# A nanobody against a phage tail assembly protein

The nanobody covers a patch of a phage tail assembly protein made up mainly of a helical face, where hydrophobic and acidic side chains mix, and a neighbouring loop. However plausible, the structures and binding effects described here are predictions, not measurements.

Target sequence: MEFKTKSGKKVVFKDVSIDEKDMLLDSTEYTYKEDGKTIDSLVMANSTITKWIRTGLDGDTSDEFLKTLSMGDRTDIFLALQEYILVGEEKASK

Starting nanobody: DVQLQASGGGSVQAGGSLRLSCVASQNVFDGYLSGWYRQVPGSQRERVALILGNLSSVAGSVEGRFTISRDNAKNSIYLQMNNLKPEDSAVYYCRALGGGVYWGQGTQVTVSS

Folding the sequences together gives this model.
Amino acid sequence: MEFKTKSGKKVVFKDVSIDEKDMLLDSTEYTYKEDGKTIDSLVMANSTITKWIRTGLDGDTSDEFLKTLSMGDRTDIFLALQEYILVGEEKASK
Amino acid sequence: DVQLQASGGGSVQAGGSLRLSCVASQNVFDGYLSGWYRQVPGSQRERVALILGNLSSVAGSVEGRFTISRDNAKNSIYLQMNNLKPEDSAVYYCRALGGGVYWGQGTQVTVSS
């Protein structure tokens, strides 16, 4: 899927494998409330954002390319990738 | 069973503001991707804004005018819409991806010139 950031950067999302999806989800850190079941907060580490981008983009994911992305571009791509990867769950009959 | 209830829509003149609210029956926003989408009849729903943890993003067409936020204590997300334009007229839906895919029923926004 083609995606364009607010600044006009164009990227292509790939269909990640089940193993890649599991690795990305497992890398997400949560803070839980006292009940140990309810999520209290989520703060995304920059290395986690970079991991999602490198795994989820098709084509150029070199350091040279990633350095051209502003923090806003990375956030746009990261959040859109989250939606794109999780939408595959909608297609799997729920 | 998770229920999402969107509210705050209405009619406003161009240049005006509205604030949409989406209240969930349980905590499905904190730690999960959620957002606002809009649909004009005959078109596909389009992404307007997303929020996950401390990160948020809005579509380029509403950059500088719309802001998404979350209040974990109220199990709610919000869309502050400023400097509204006729092309912003649509049914607005909230969405949560916590433990499943949940949609609100939508709230109509109508912006007149």

Numbering runs sequentially along each chain and follows no antibody scheme. At the outset, the binder's CDR2 lies across target Leu42, Met44, Phe78 and Leu79, while binder Tyr37, Arg47 and Arg95 engage target Glu83. Each candidate is built on the running best, initially this starting design.

## CDR2 and the flanking loops

Candidate 1 combines G53W and S56W in CDR2. Binder Gly53 only grazes target Leu42, and Ser56 only grazes target Thr75 and Leu79. In the prediction, the pair renders the binder less sticky toward the target, and it is dropped. Trp53 reaches target Tyr30, Ile39 and Leu42, Trp56 adds no contact, and binder Ser57 loses its hydrogen bond to target Asp76. The added bulk may shift CDR2, though neither mutation is isolated.

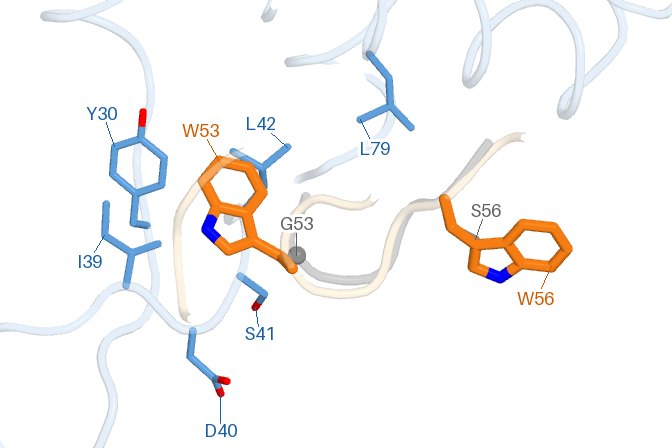
G53W and S56W, with old side chains in gray, new ones in orange and target residues, including Tyr30, Ile39, Leu42 and Leu79, in blue. Here and below, any dashes link polar atoms that lie close in one sampled model; the description keeps to bonds found in a majority of the models.

Candidate 2, L55G, removes a CDR2 side chain that rests on target Met44, Phe78 and Leu79. The predicted binding outcome, with the running best as the point of comparison, is a large loss. The variant cannot be placed reliably on the target. Leucine probably anchors this hydrophobic patch, whereas glycine buries little and loosens the backbone. Leu55 stays.

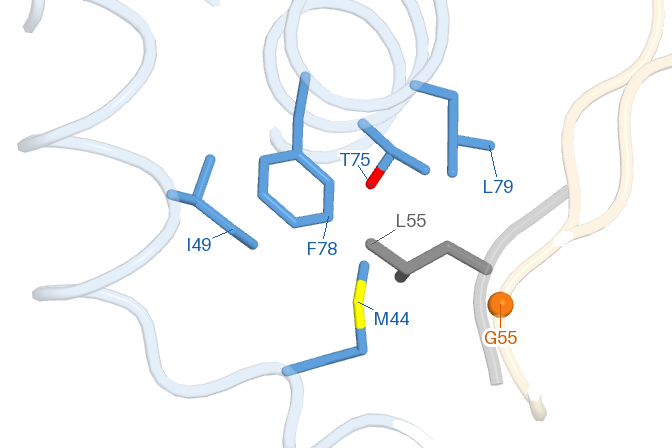
L55G beside target Met44, Ile49, Phe78 and Leu79.

Candidate 3 makes G100E in CDR3, where the glycine has no consistent target contact. Binding is computed for this variant, and the result is a loss relative to the running best. Glu100 finds no lasting partner either, so the contacts do not explain the result. Repulsion from nearby target Glu90 is one possibility. Gly100 stays.

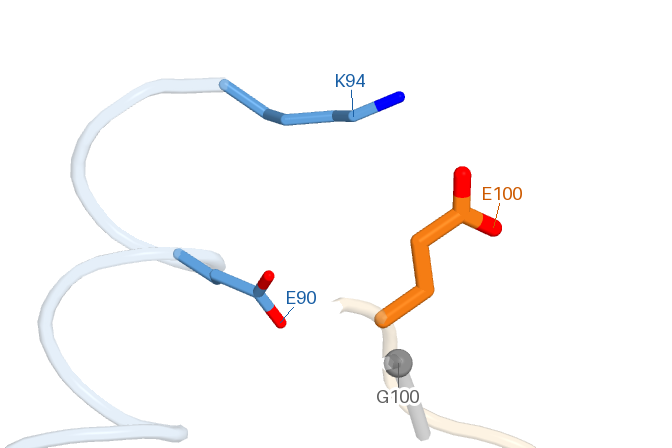
G100E with target Glu90 and Lys94.

Candidate 4 pairs L33A in CDR1 with S57I in CDR2. Binder Leu33 lies against target Gln82 and Glu83, and Ser57 hydrogen-bonds to target Asp76. The pair yields a binder expected to grip the target far less firmly than the running best, and it is discarded. No dependable bound structure emerges. Alanine offers less packing surface and isoleucine lacks the hydroxyl, so either or both could be responsible.

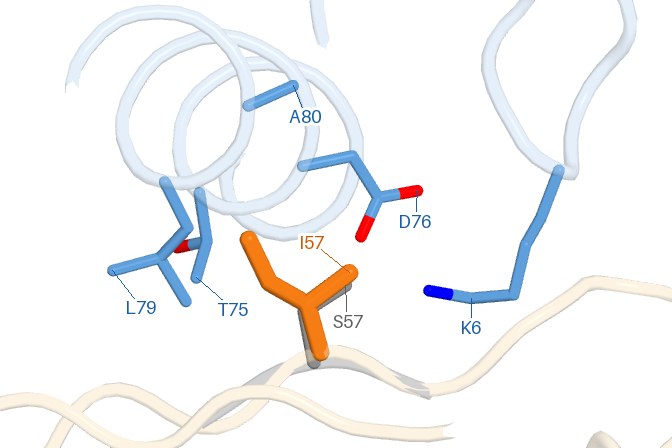
S57I, laid onto the earlier design's pose, near target Lys6, Asp76 and Leu79.

Candidate 5 carries G53V and L55F. Binder Gly53 skims target Leu42, while Leu55 sits on target Met44, Phe78 and Leu79. As modelled, these mutations leave the binder less sticky than the running best, and neither is kept. Val53 meets target Tyr30, Ser41 and Met44. Phe55 touches target Met44, Ile49, Thr75 and Leu79, but misses Phe78. The larger side chains may seat CDR2 less comfortably despite their new neighbours.

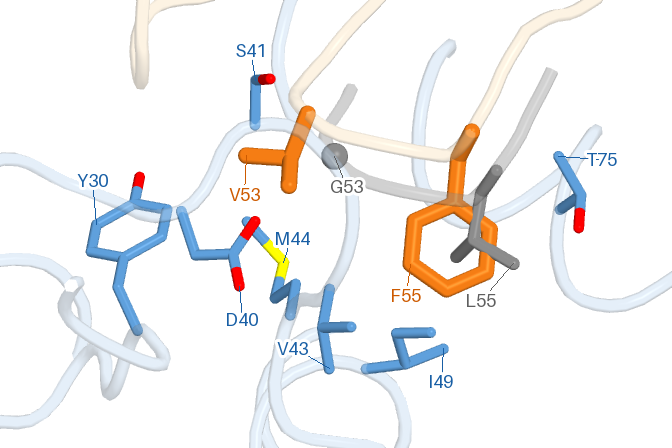
L55F and G53V among target Tyr30, Ser41, Met44, Ile49 and Thr75.

## The edges of the interface

Candidate 6 joins D30V in CDR1 to V101E in CDR3. Binder Asp30 just brushes target Ile39, and Val101 leans on target Glu90. Against the running best, the computed binding outcome is a gain, and both mutations are carried forward. Val30 settles against target Ile39, and binder Ser57 gains a hydrogen bond to target Lys6. Glu101 puts like charge near target Glu90, so the hydrophobic match at position 30 seems the likelier benefit, although this pair cannot establish that.

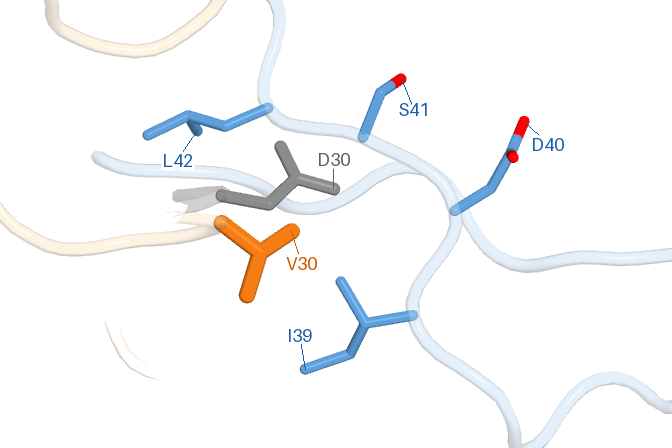
D30V beside target Ile39, Asp40, Ser41 and Leu42.

Candidate 7 is V58A, at a CDR2 residue whose backbone hydrogen-bonds to target Lys6. Binding is modelled for this variant, and the result is approximate parity with the running best. Ala58 keeps the bond, as suits an interaction that needs no particular side chain. Val58 is retained.

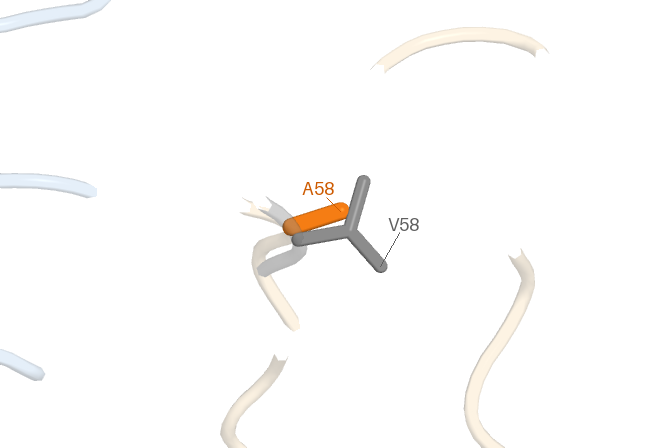
V58A, with no target residue close enough to be drawn.

## Along the target's helix and loop

Candidate 8 combines L52R and E101W. Binder Leu52, in CDR2, nestles among target Leu42, Phe78, Leu79 and Gln82, while Glu101 lies near target Glu90. The pair yields a binder predicted to grip about as firmly as the running best, which stands. Arg52 hydrogen-bonds to target Tyr30 and Gln82 and lies along Leu42 and Met44, and Trp101 covers target Glu90. Binder Tyr32 gains contact with target Ile39, but binder Ser57 and Arg95 lose their bonds to target Lys6 and Glu83, respectively. Gains and losses may cancel.

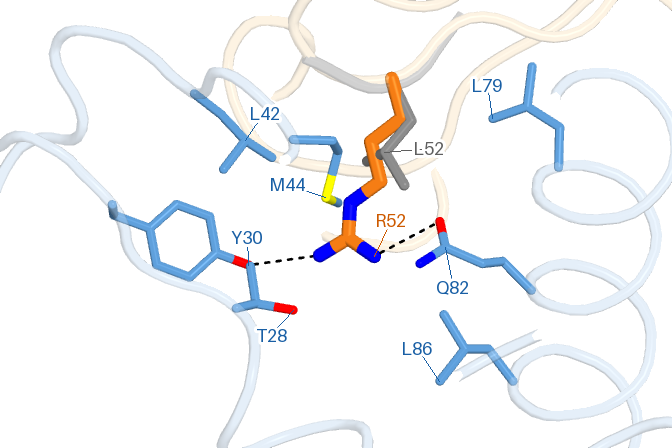
L52R among target Tyr30, Leu42, Met44 and Gln82.

Candidate 9 makes L97H and G98A in CDR3. Binder Leu97 rests on target Leu86, and Gly98 has no regular partner. In the prediction, the binder is hardly more or less sticky, and neither mutation is adopted. His97 hydrogen-bonds to target Glu90, while Ala98 remains unengaged. Binder Tyr32 picks up target Ile39, and binder Leu52 picks up target Met44. These additions may simply offset the packing given up at position 97.

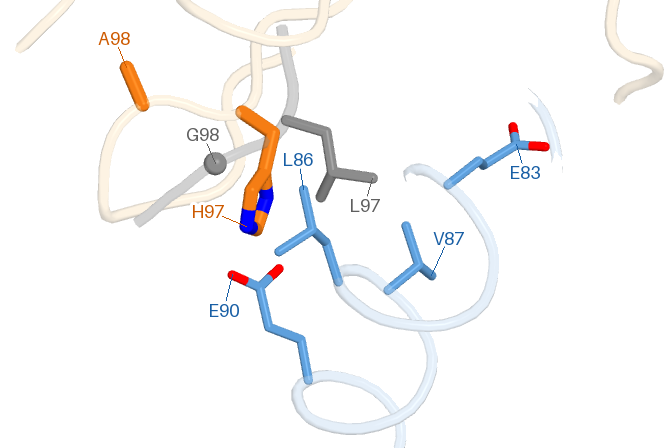
L97H and G98A near target Glu83, Leu86, Val87 and Glu90.

Candidate 10 is G53I alone, replacing the binder glycine that grazes target Leu42. The expected binding outcome, relative to the running best, is a large loss. Ile53 contacts target Tyr30, Ile39, Ser41 and Leu42, but binder Leu52 leaves target Leu42. Binder Asn54 also loses its contact with target Val43 and its hydrogen bond to the backbone of target Met44. A bulky residue here probably pries CDR2 from the target loop, which would fit the tryptophan and valine candidates too. Gly53 stays.

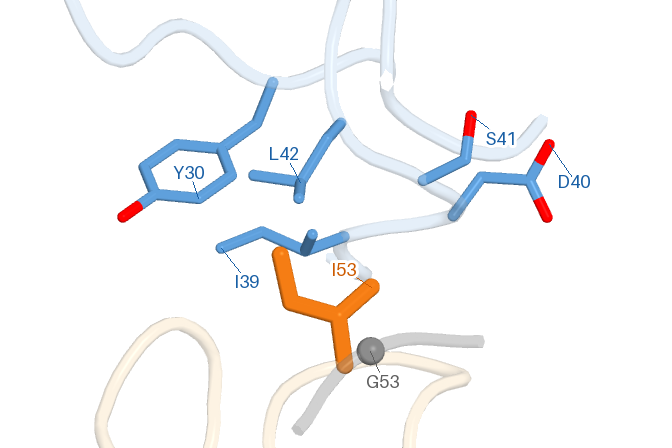
G53I beside target Tyr30, Ile39, Ser41 and Leu42.

Candidate 11 pairs L50M and L55R in CDR2. Binder Leu50 touches target Leu79, and Leu55 now sits on target Met44, Ile49 and Phe78. Computed binding for this variant comes out near parity with the running best, so both leucines remain. Met50 reaches target Leu79 and Glu83, though binder Leu52 and Tyr37, respectively, stop packing there. Arg55 lies against target Met44 and Ile49 and hydrogen-bonds to target Asn46 and the Met44 backbone. Its long aliphatic stem may partly stand in for leucine, as glycine cannot.

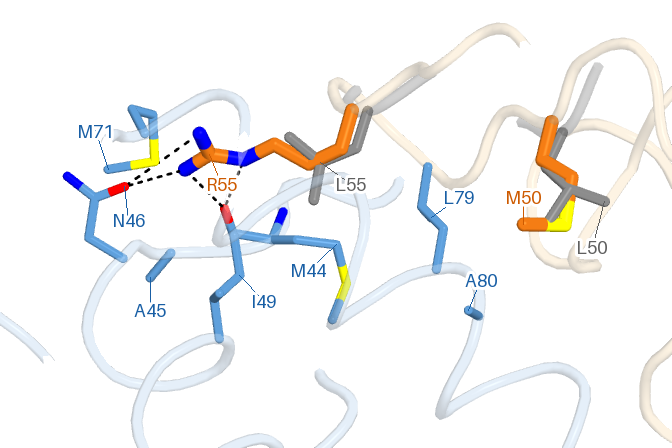
L55R and L50M with target Met44, Asn46, Ile49 and Leu79.

Candidate 12, L52F, enlarges the binder leucine held among target Leu42, Phe78, Leu79 and Gln82. It yields a binder modelled to grip about as firmly as the running best. Phe52 adds target Thr28 and Met44 and gives up Leu79. The site seems to accept several large side chains without clear preference. Leu52 stays.

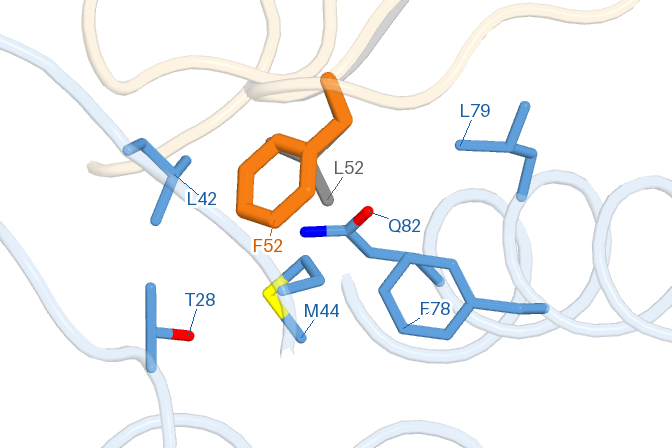
L52F among target Thr28, Leu42, Met44, Phe78 and Gln82.

## Around the central hydrophobic patch

Candidate 13 combines the reversion V30D with G100T. Binder Val30 rests on target Ile39, and Gly100 now skims target Glu90. As computed, the pair renders the binder less sticky than the running best, and it is dropped. Asp30 still lies against target Ile39, while Thr100 holds no consistent contact. A carboxylate is probably a poorer neighbour for isoleucine, but losing the glycine may also matter.

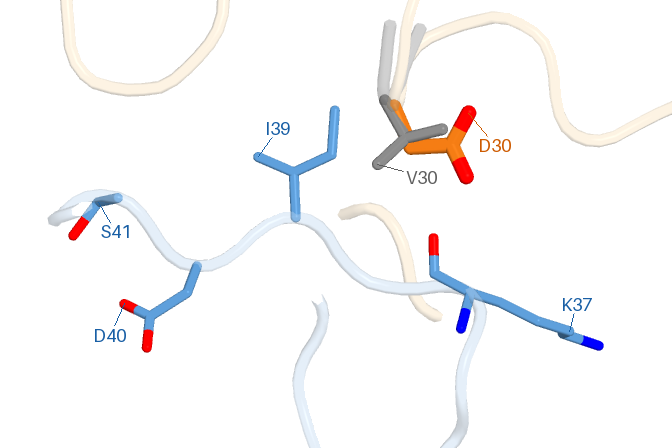
V30D near target Lys37, Ile39, Asp40 and Ser41.

Candidate 14 is G98R, at a CDR3 glycine with no lasting target contact. The predicted binding outcome, set against the running best, is a gain, and the mutation is carried forward. Arg98 has no stable partner either. Elsewhere, the backbone of binder Gly31 hydrogen-bonds to target Tyr30, binder Tyr32 and Leu52 gain target Ile39 and Met44, respectively, and binder Glu101 is no longer close to target Glu90. The benefit appears indirect, perhaps through loop shape or long-range attraction to an acidic surface, which alanine would not supply.

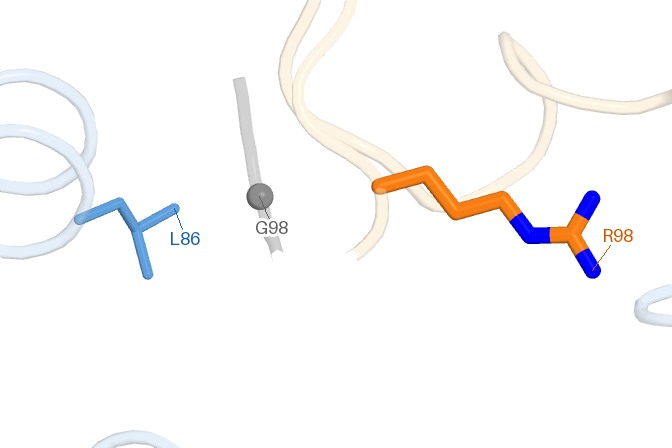
G98R with target Leu86.

Candidate 15 carries S57N and L97I. Binder Ser57 hydrogen-bonds to target Asp76, and Leu97 leans on target Leu86. Binding is modelled for this variant, and the result is a gain over the running best, so both are kept. Asn57 preserves the bond and adds packing against target Leu79, which binder Leu52 and Leu55 relinquish. Ile97 spans target Leu86 and Val87. Each keeps its chemical character while extending its contact, and either could account for the gain.

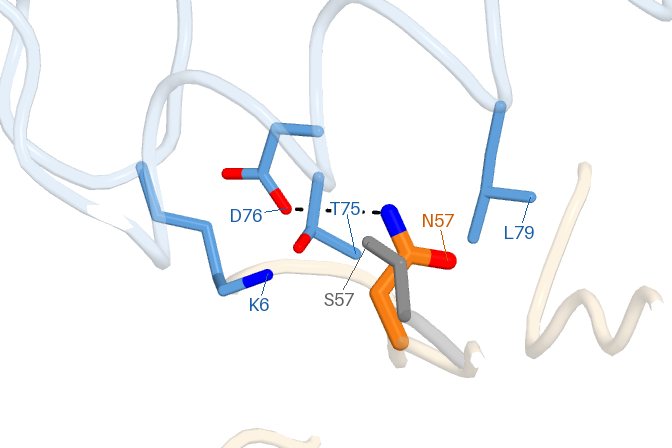
S57N beside target Lys6, Thr75, Asp76 and Leu79.

Candidate 16 makes V30D alone, replacing the binder valine that sits on target Ile39. It yields a binder predicted to grip far less firmly than the running best, and Val30 stays. Asp30 scarcely reaches target Ile39. Binder Gly31, Tyr32 and Leu52 also lose their respective contacts with target Tyr30, Ile39 and Met44. Valine likely helps hold CDR1 against the loop, where aspartate may also be repelled by target Asp40.

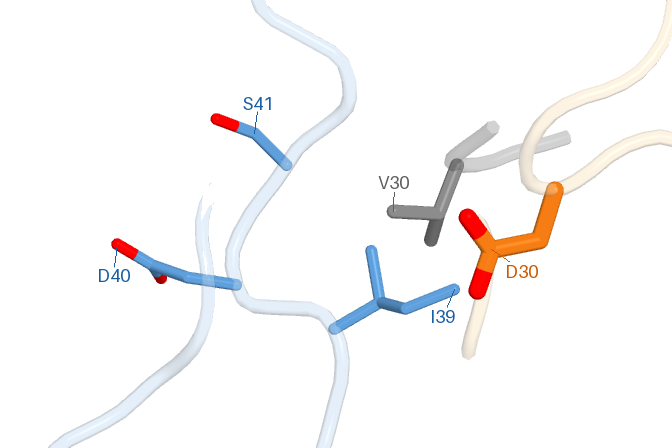
V30D beside target Ile39, Asp40 and Ser41.

## The whole interface

The overall best is candidate 15, carrying D30V, S57N, L97I, G98R and V101E. It is predicted to bind far better than the starting design, with a confidently modelled interface.

Final nanobody: DVQLQASGGGSVQAGGSLRLSCVASQNVFVGYLSGWYRQVPGSQRERVALILGNLSNVAGSVEGRFTISRDNAKNSIYLQMNNLKPEDSAVYYCRAIRGGEYWGQGTQVTVSS

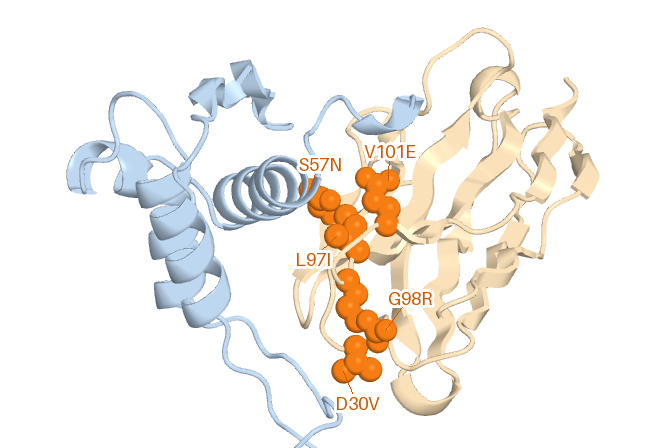
The final complex, with the target in pale blue, the binder in pale orange and side chains that differ from the start as orange spheres.

At the target loop, the predictions favor hydrophobic valine at binder position 30, against target Ile39. They also favor glycine at 53, apparently letting binder Asn54 bond to the target backbone. In the central patch around target Met44 and Phe78, binder positions 52 and 55 suit side chains with substantial nonpolar surface. Leucine serves at both, and no candidate with a larger replacement improves on it.

Along the helix, the favored binder has a small hydrogen-bonding residue at 57 for target Asp76 and an aliphatic one at 97 for target Leu86 and Val87. Binder Leu33, Tyr37, Arg47 and Arg95 surround target Glu83, though none is tested alone, and arginine at binder position 98 is favored without steady contact. The predictions argue against bulk at binder position 53, glycine at 55, acidic residues at 30 or 100, and L33A together with S57I.